Scientist: The helices of the flagellar protein FliT present a long surface where greasy side chains lie among polar and charged ones. How does a helical minibinder cover such mixed chemistry?

The target is: MNAMARETQWQNIMQMTEQLRELSTQEDWQKMNEVSTQRQIKLEHFFASSVAESEVELVAEGIQKILHSDQILMQISQKQKQQISSEVQKISSGRQAVKAYGQFKNA

The starting binder is: MEERRLEKKLIFIDFFLALIQFRIKQQEKILKALLKRARGDDDDDDDDDVDELLKAFLKESEYIIKVAEEPIKALAQ

Computed backbone of the complex, before any changes:
Amino acid sequence: MNAMARETQWQNIMQMTEQLRELSTQEDWQKMNEVSTQRQIKLEHFFASSVAESEVELVAEGIQKILHSDQILMQISQKQKQQISSEVQKISSGRQAVKAYGQFKNA
Amino acid sequence: MEERRLEKKLIFIDFFLALIQFRIKQQEKILKALLKRARGDDDDDDDDDVDELLKAFLKESEYIIKVAEEPIKALAQ
């Protein structure tokens, strides 16, 4: 039971990693943060116990998959940040241009 | 207001980026230590005990999660 319970905990973590990839296509950043935080809590719980020699290959393979997935998520997040930042800047610049135009016209 | 909604998204993305960048670094160190242990490499100079590395990273993770938790809760209200 204990070895099966630890493997189940690990598979839940891997499922959350897949969930994050699906959420990234939906651009639900609030839920991405919630799932990412919960995955981190589960990872900390899993690693609070020593990694047994029989678990090393499973965990190393899973970490490689998590690394690959999280690097992709980081790239997606950085790109979305740039896109949204540009959109906010356009809104802010347009508001500043309208304000400056009004001041120029009155001055 | 569209600008406020977009600014809220940026805050969520910034928190996600901070957490995931930290996690990538954490996982790289854990993976390196695990692969060393799997190969049976015992002749490394610095202690590369996977359990000690994990304890240190769990401490750092706990702090970062706590710091991020309050702003995320405030945004979710």
């Amino acid at each position: 039971m204990n070895a099966m319970a630890r493997e189940t905990q690990w598979q839940n973590i891997m499922q959350m990693t897949e969930q994050l990839r699906e959420l990234s296509t939906q651009e639900d950043w609030q839920k991405m943060n919630e799932v990412s935080t919960q995955r981190q809590i589960k990872l900390e719980h899993f690693f609070a116990s020593s990694v047994a020699e029989s678990e090393v290959e499973l965990v190393a393979e899973g970490i490689q998959k998590i690394l690959h997935s999280d690097q992709i998520l980081m790239q997606i997040s950085q790109k979305q940040k740039q896109q949204i930042s540009s959109e906010v800047q356009k809104i802010s610049s347009g508001r500043q241009a309208v304000k400056a135009y009004g001041q120029f016209k009155n001055a | 207001m569209e600008e406020r909604r977009l600014e809220k998204k940026l805050i969520f993305i910034d928190f996600f980026l901070a957490l995931i960048q930290f996690r990538i670094k954490q996982q790289e160190k854990i993976l390196k230590a695990l692969l060393k242990r799997a190969r049976g490499d015992d002749d490394d100079d610095d202690d590369d005990d996977v359990d000690e590395l994990l304890k240190a990273f769990l401490k750092e993770s706990e702090y970062i999660i706590k710091v991020a938790e309050e702003p995320i809760k405030a945004l979710a209200q």

Colleague: None of these binders has been made or assayed; all structures and binding effects are predictions.

Scientist: Binder Ile24 lies against target Leu67, Asp70, Gln71 and Met74, and binder Gln27 against target Ile63 and Leu67. Does the I24L+Q27V variant bind more tightly than the start?

Colleague: No, predicted binding is weaker. No reliable pose emerges, so contacts cannot explain why, and neither edit can be singled out.

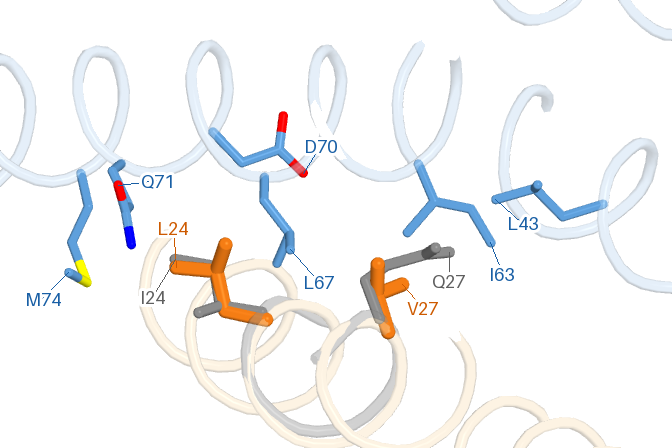
I24L+Q27V near target Ile63, Leu67 and Met74, with old side chains gray, new ones orange and target residues blue. Here and below, any dashes link polar atoms that lie close in one sampled model; some don't hold up in repeat predictions, and the text doesn't count them.

Scientist: Binder Ile30 touches target Phe47 and Ile63, binder Leu31 touches target Ala60, Ile63 and Gln64, and binder Asp51 hydrogen-bonds to target Ser50. What does I30L+L31Q+D51N do to affinity?

Colleague: It leaves predicted affinity about the same. Leu30 keeps its partners, Gln31 loses target Ala60, and Asn51 touches target Ser50 without the hydrogen bond. Similar side-chain sizes may preserve enough of the fit.

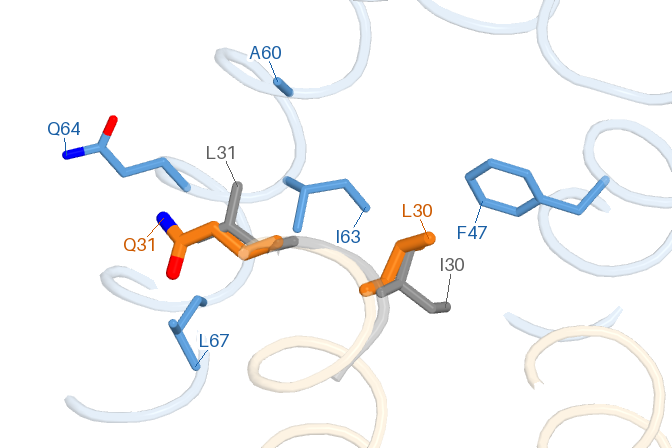
I30L+L31Q beside target Phe47, Ala60, Ile63 and Gln64.

Scientist: Binder Gln21 touches target Met74, while binder Arg23 hydrogen-bonds to target Gln40 near the target's positive Arg39. Is complex formation favoured or disfavoured by Q21L+R23M?

Colleague: Neither, by prediction. The binder shifts, with Leu21 against target Met74, Ser77 and Gln78, and Met23 against target Ser36 and Thr37. Packing lost at target Val88 may offset any relief of charge repulsion.

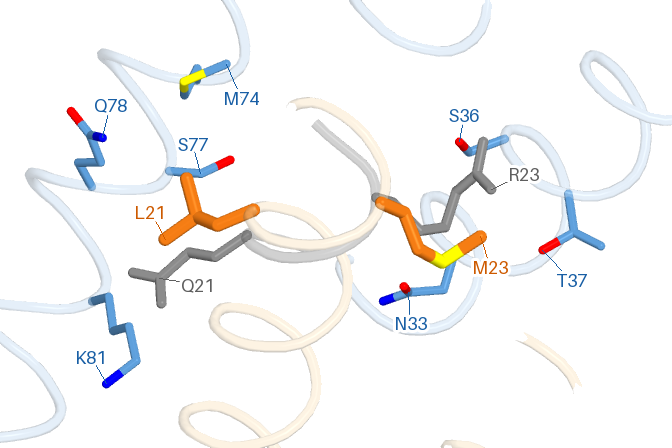
Q21L+R23M near target Ser36, Thr37 and Met74, with the old binder laid onto the new pose.

Scientist: Binder Ile20 rests on target Asp70, Leu73 and Met74. What's the binding outcome of I20Y?

Colleague: A predicted reduction. Tyr20 reaches target Ser36 but loses Leu73, and the binder's neighbouring Phe16 loses its contact with target Ser36 and its backbone hydrogen bond to target Asn33. The large ring probably crowds a spot that suits a smaller aliphatic group.

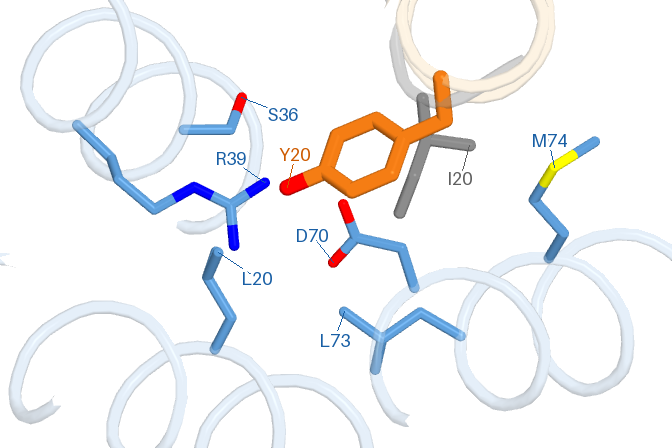
I20Y among target Ser36, Asp70, Leu73 and Met74.

Scientist: Binder Asp14 forms a salt bridge with target Lys81, and binder Leu31 sits on target Ala60, Ile63 and Gln64. Is D14W+L31R a better binder, worse, or equivalent?

Colleague: Far worse in the prediction, with no dependable pose. Losing a salt bridge and putting a charge against nonpolar residues could both hurt, but their effects cannot be separated.

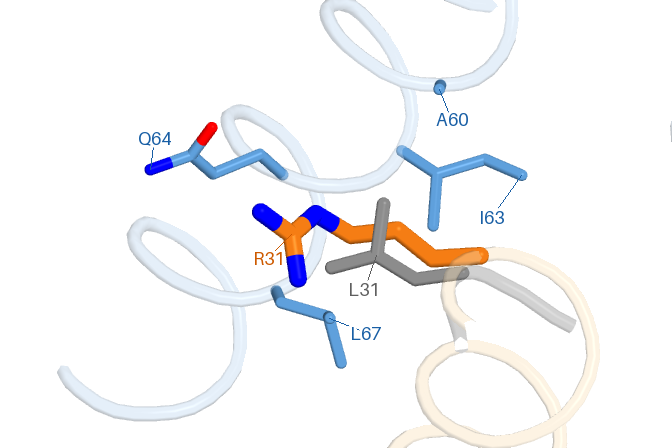
L31R beside target Ala60, Ile63 and Gln64.

Scientist: Binder Glu3 touches target Ile91 and pairs with target Arg95, as binder Asp14 does with target Lys81. Does E3M+D14E bind more tightly than the running best?

Colleague: No, computed binding is essentially unchanged. Both salt bridges go, but Met3 spreads over target Val88, Ile91, Ser92 and Arg95, and Glu14 still touches Lys81. The added packing may compensate.

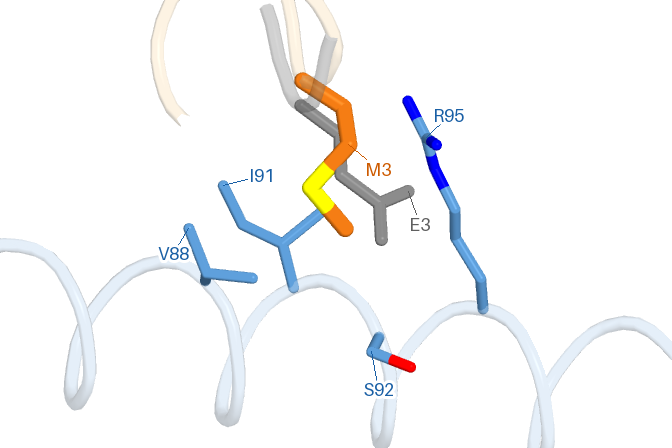
E3M with target Val88, Ile91, Ser92 and Arg95.

Scientist: Binder Leu34, late in the first helix, nestles among target Val51, Val56, Val59 and Ala60. How does L34A affect affinity?

Colleague: It reduces predicted affinity. Ala34 reaches only target Ala60. A methyl group seems too short to fill this hydrophobic cluster and shield the valines from water.

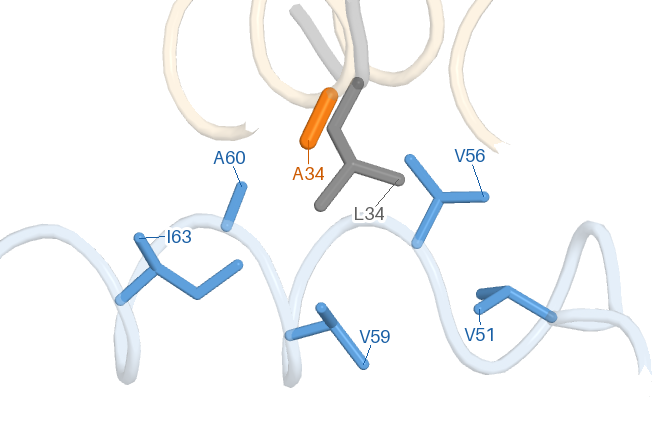
L34A facing target Val51, Val56, Val59 and Ala60.

Scientist: On the binder's second helix, Ser61 hydrogen-bonds to target Gln40, and Glu62 has a backbone hydrogen bond to target Glu44. Binder Leu31 covers target Ala60, Ile63 and Gln64. Does L31F+S61A+E62I favour or disfavour the complex?

Colleague: Neither; modelled formation is about the same. Phe31 keeps leucine's partners, Ala61 has no stable contact, and Ile62 only grazes target Glu44. Those hydrogen bonds look dispensable, unless the ring makes up for them.

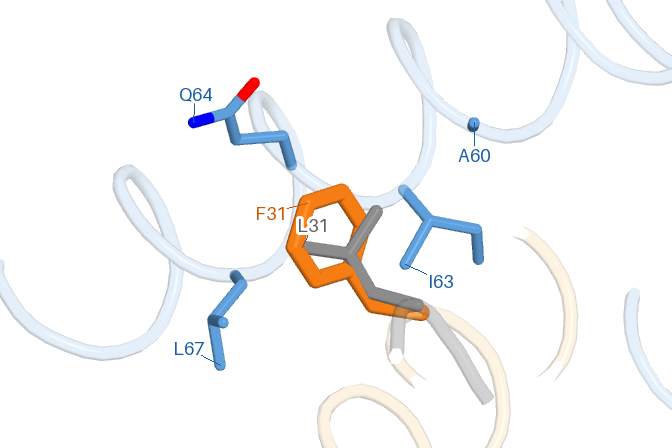
L31F against target Ala60, Ile63 and Gln64.

Scientist: Binder Leu17 touches target Met74, Ser77 and Gln78. Binder Arg37 hydrogen-bonds to the target's Val51 backbone, pairs with its Glu53 and touches its Val56. What comes of L17I+R37M?

Colleague: No meaningful shift in predicted binding. Ile17 loses target Met74, and Met37 keeps only target Val56. Arginine's polar links may be worth little because water competes for them.

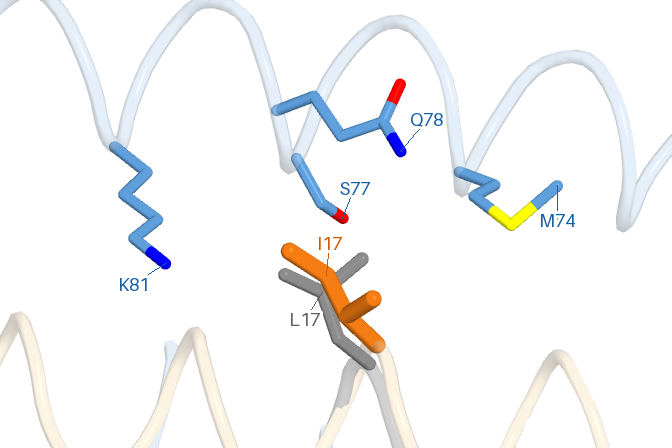
L17I near target Met74, Ser77 and Gln78.

Scientist: The running best is still the start, with its Arg23 bonded to target Gln40 and close to target Arg39. Evaluate R23V: better, worse, or equivalent?

Colleague: A better binder by prediction, and it becomes the running best. Val23 lightly brushes target Arg39, Gln40, Leu43, Ile66 and Asp70. Binder Leu19 now meets target Ser36 and Gln40, and binder Phe22 also reaches Gln40. Removing repulsion probably helps, but methionine removed it too, alongside Q21L, without gain. Valine's compactness may therefore matter, letting its neighbours settle in.

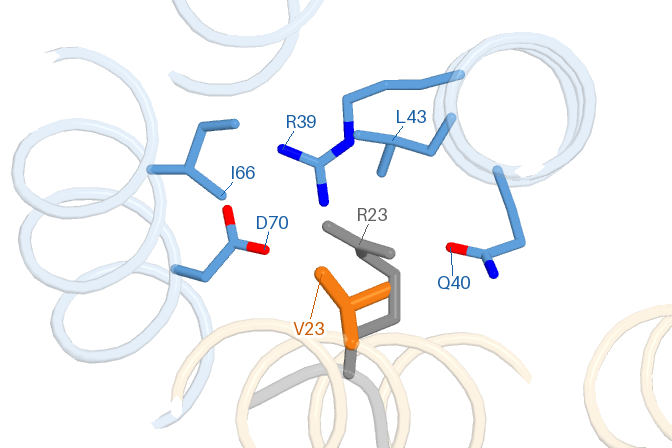
R23V among target Arg39, Gln40, Leu43, Ile66 and Asp70.

Scientist: With Val23 carried forward, binder Asp51 still hydrogen-bonds to Ser50 in a target loop. Does D51N alone tighten binding?

Colleague: No, predicted binding is essentially unchanged. Asn51 makes no lasting target contact, suggesting that this hydrogen bond contributes little.

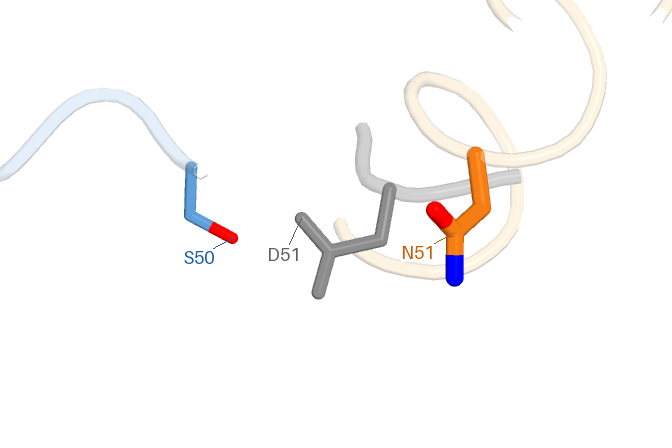
D51N near target Ser50.

Scientist: Binder Gln21 touches target Met74, binder Gln27 touches target Ile63 and Leu67, and binder Ala68 has no consistent partner. What does Q21S+Q27T+A68V do to affinity?

Colleague: It raises predicted affinity, and all three edits join the running best. Ser21 skims target Met74, Thr27 keeps target Ile63, and Val68 grazes target Asn33 and Thr37. Binder Phe57 gains target Leu43 and Phe47, while binder Ile20 regains target Leu73. Shortening the glutamines may let the helices sit closer, though no edit is isolated.

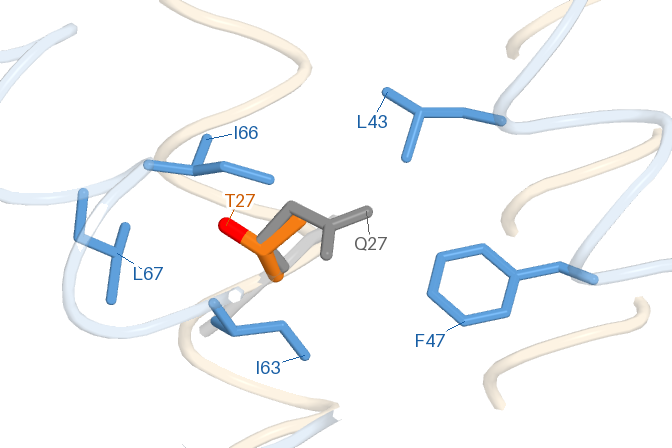
Q27T with target Leu43, Phe47, Ile63 and Leu67.

Scientist: Binder Phe15 just brushes target Asn33, and binder Leu17 lies on target Met74, Ser77 and Gln78. Is complex formation favoured or disfavoured by F15L+L17I?

Colleague: Favoured, as modelled, and both edits carry forward. Leu15 still brushes target Asn33, and Ile17 keeps target Met74 and Ser77. Binder Thr27 gains target Leu67, while binder Ile30 loses target Phe47. These small changes don't explain the gain, and L17I brought none when paired with R37M.

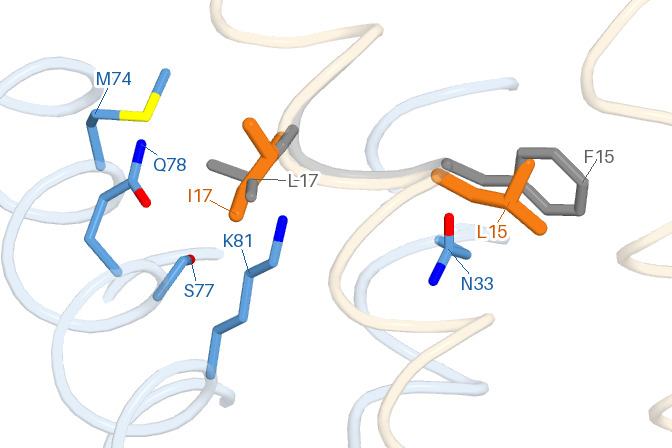
F15L+L17I beside target Asn33, Met74, Ser77 and Gln78.

Scientist: Binder Leu6, early in the first helix, touches target Ile84 and Val88. What's the binding outcome of L6E?

Colleague: No meaningful predicted shift. Glu6 keeps target Ile84 and loses Val88. Near the end of the interface, its carbon stem can perhaps pack while its charge stays in water.

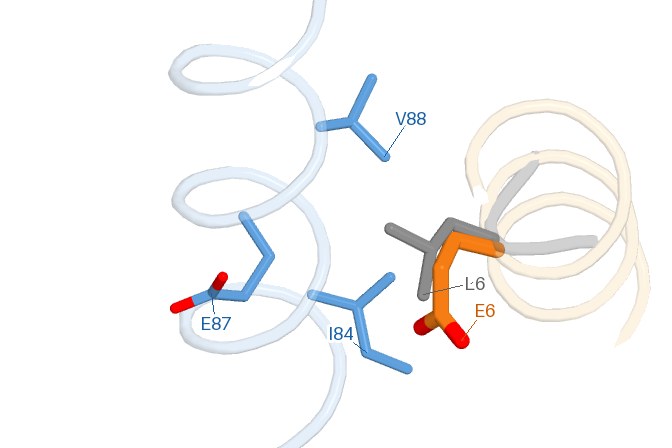
L6E near target Ile84, Glu87 and Val88.

Scientist: Binder Leu19 lies across target Ser36, Thr37 and Gln40, while binder Lys55 has no stable target contact. Is L19F+K55R better, worse, or equivalent?

Colleague: It is predicted to bind far worse. Phe19 keeps the same partners and Arg55 remains unengaged, but binder Phe22 loses target Gln40, and binder Leu34 loses target Val51 and Val56. The rigid ring may tilt the helix away from that cluster, although K55R cannot be excluded.

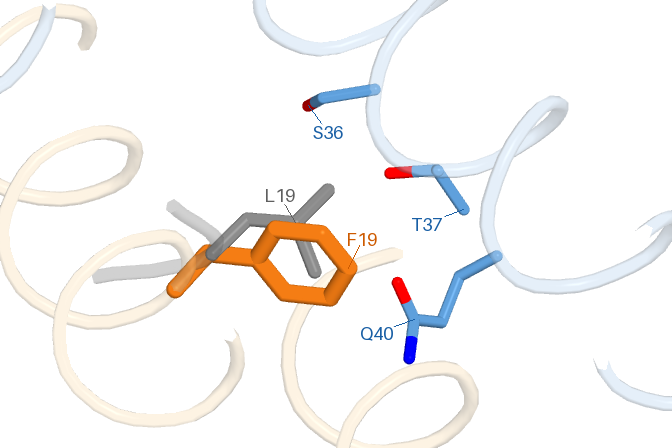
L19F against target Ser36, Thr37 and Gln40.

Scientist: Binder Leu19 has those same partners, and binder Leu58 rests on target Glu44 and Phe47. Does L19T+L58N bind more tightly than the running best?

Colleague: No, expected binding is about the same. Thr19 only skims target Ser36 and Gln40, while Asn58 keeps leucine's partners and hydrogen-bonds to their backbone. The new bonds may balance the lost packing, or position 19 may simply tolerate shrinking.

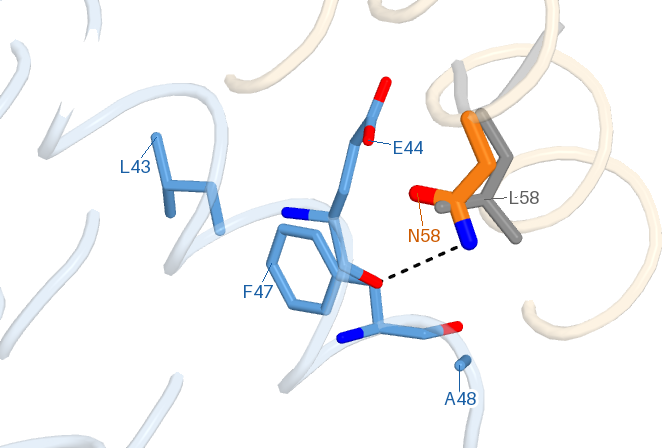
L58N beside target Glu44 and Phe47.

Scientist: Binder Ile13 sits among target Trp29, Ser77, Gln80 and Lys81, and binder Lys55 still lacks a regular partner. What does I13T+K55R do to affinity?

Colleague: It reduces predicted affinity. Thr13 keeps only target Trp29 and Lys81, and Arg55 again holds nothing steadily. A smaller, polar side chain probably fills this site poorly. However, K55R appears in both this weakened variant and the L19F one, so it may share responsibility.

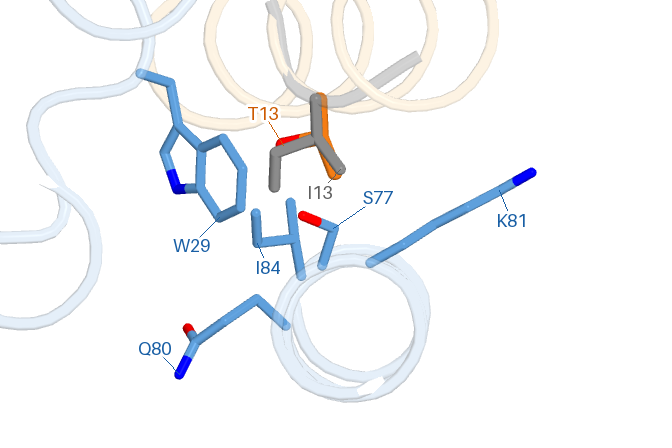
I13T among target Trp29, Ser77, Gln80 and Lys81.

Scientist: Which design is best overall?

Colleague: The one carrying F15L+L17I+Q21S+R23V+Q27T+A68V, predicted to bind far better than the start, with a confidently modelled interface.

Its sequence is: MEERRLEKKLIFIDLFIALISFVIKQTEKILKALLKRARGDDDDDDDDDVDELLKAFLKESEYIIKVVEEPIKALAQ

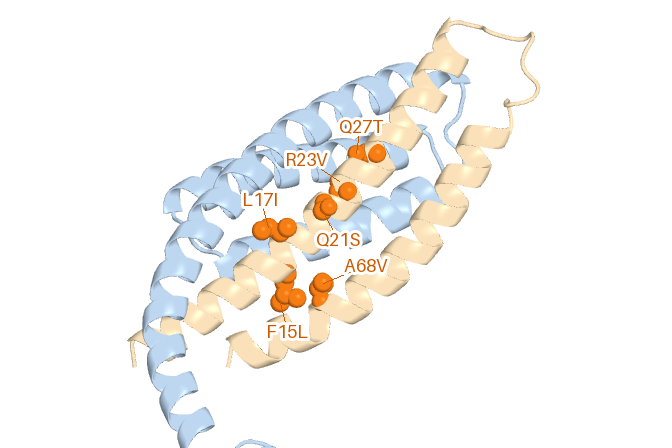
The final complex, with the target pale blue, the binder pale orange and side chains that differ from the start as orange spheres.

Scientist: So what does this target want from a binder?

Colleague: The predictions favour a hydrophobic stripe along the binder's first helix, through Leu10, Ile13, Phe16, Ile17, Ile20, Ile24, Leu31 and Leu34, supported by the second helix's Leu54, Phe57 and Leu58 on target Phe47. Single edits give the clearest preferences: isoleucine over tyrosine at binder position 20, a compact, uncharged valine at 23 near target Arg39, and a leucine at 34 long enough to reach the target's valines.

Grouped edits suggest, less firmly, short side chains at binder positions 21 and 27 and aliphatic ones at 13, 15, 17 and 68. The polar links at 3, 37, 51 and 61 appear replaceable. The predictions argue against trimming position 34 or crowding 20, and more tentatively against a small polar residue at 13, an aromatic ring at 19, or tryptophan at 14 together with arginine at 31.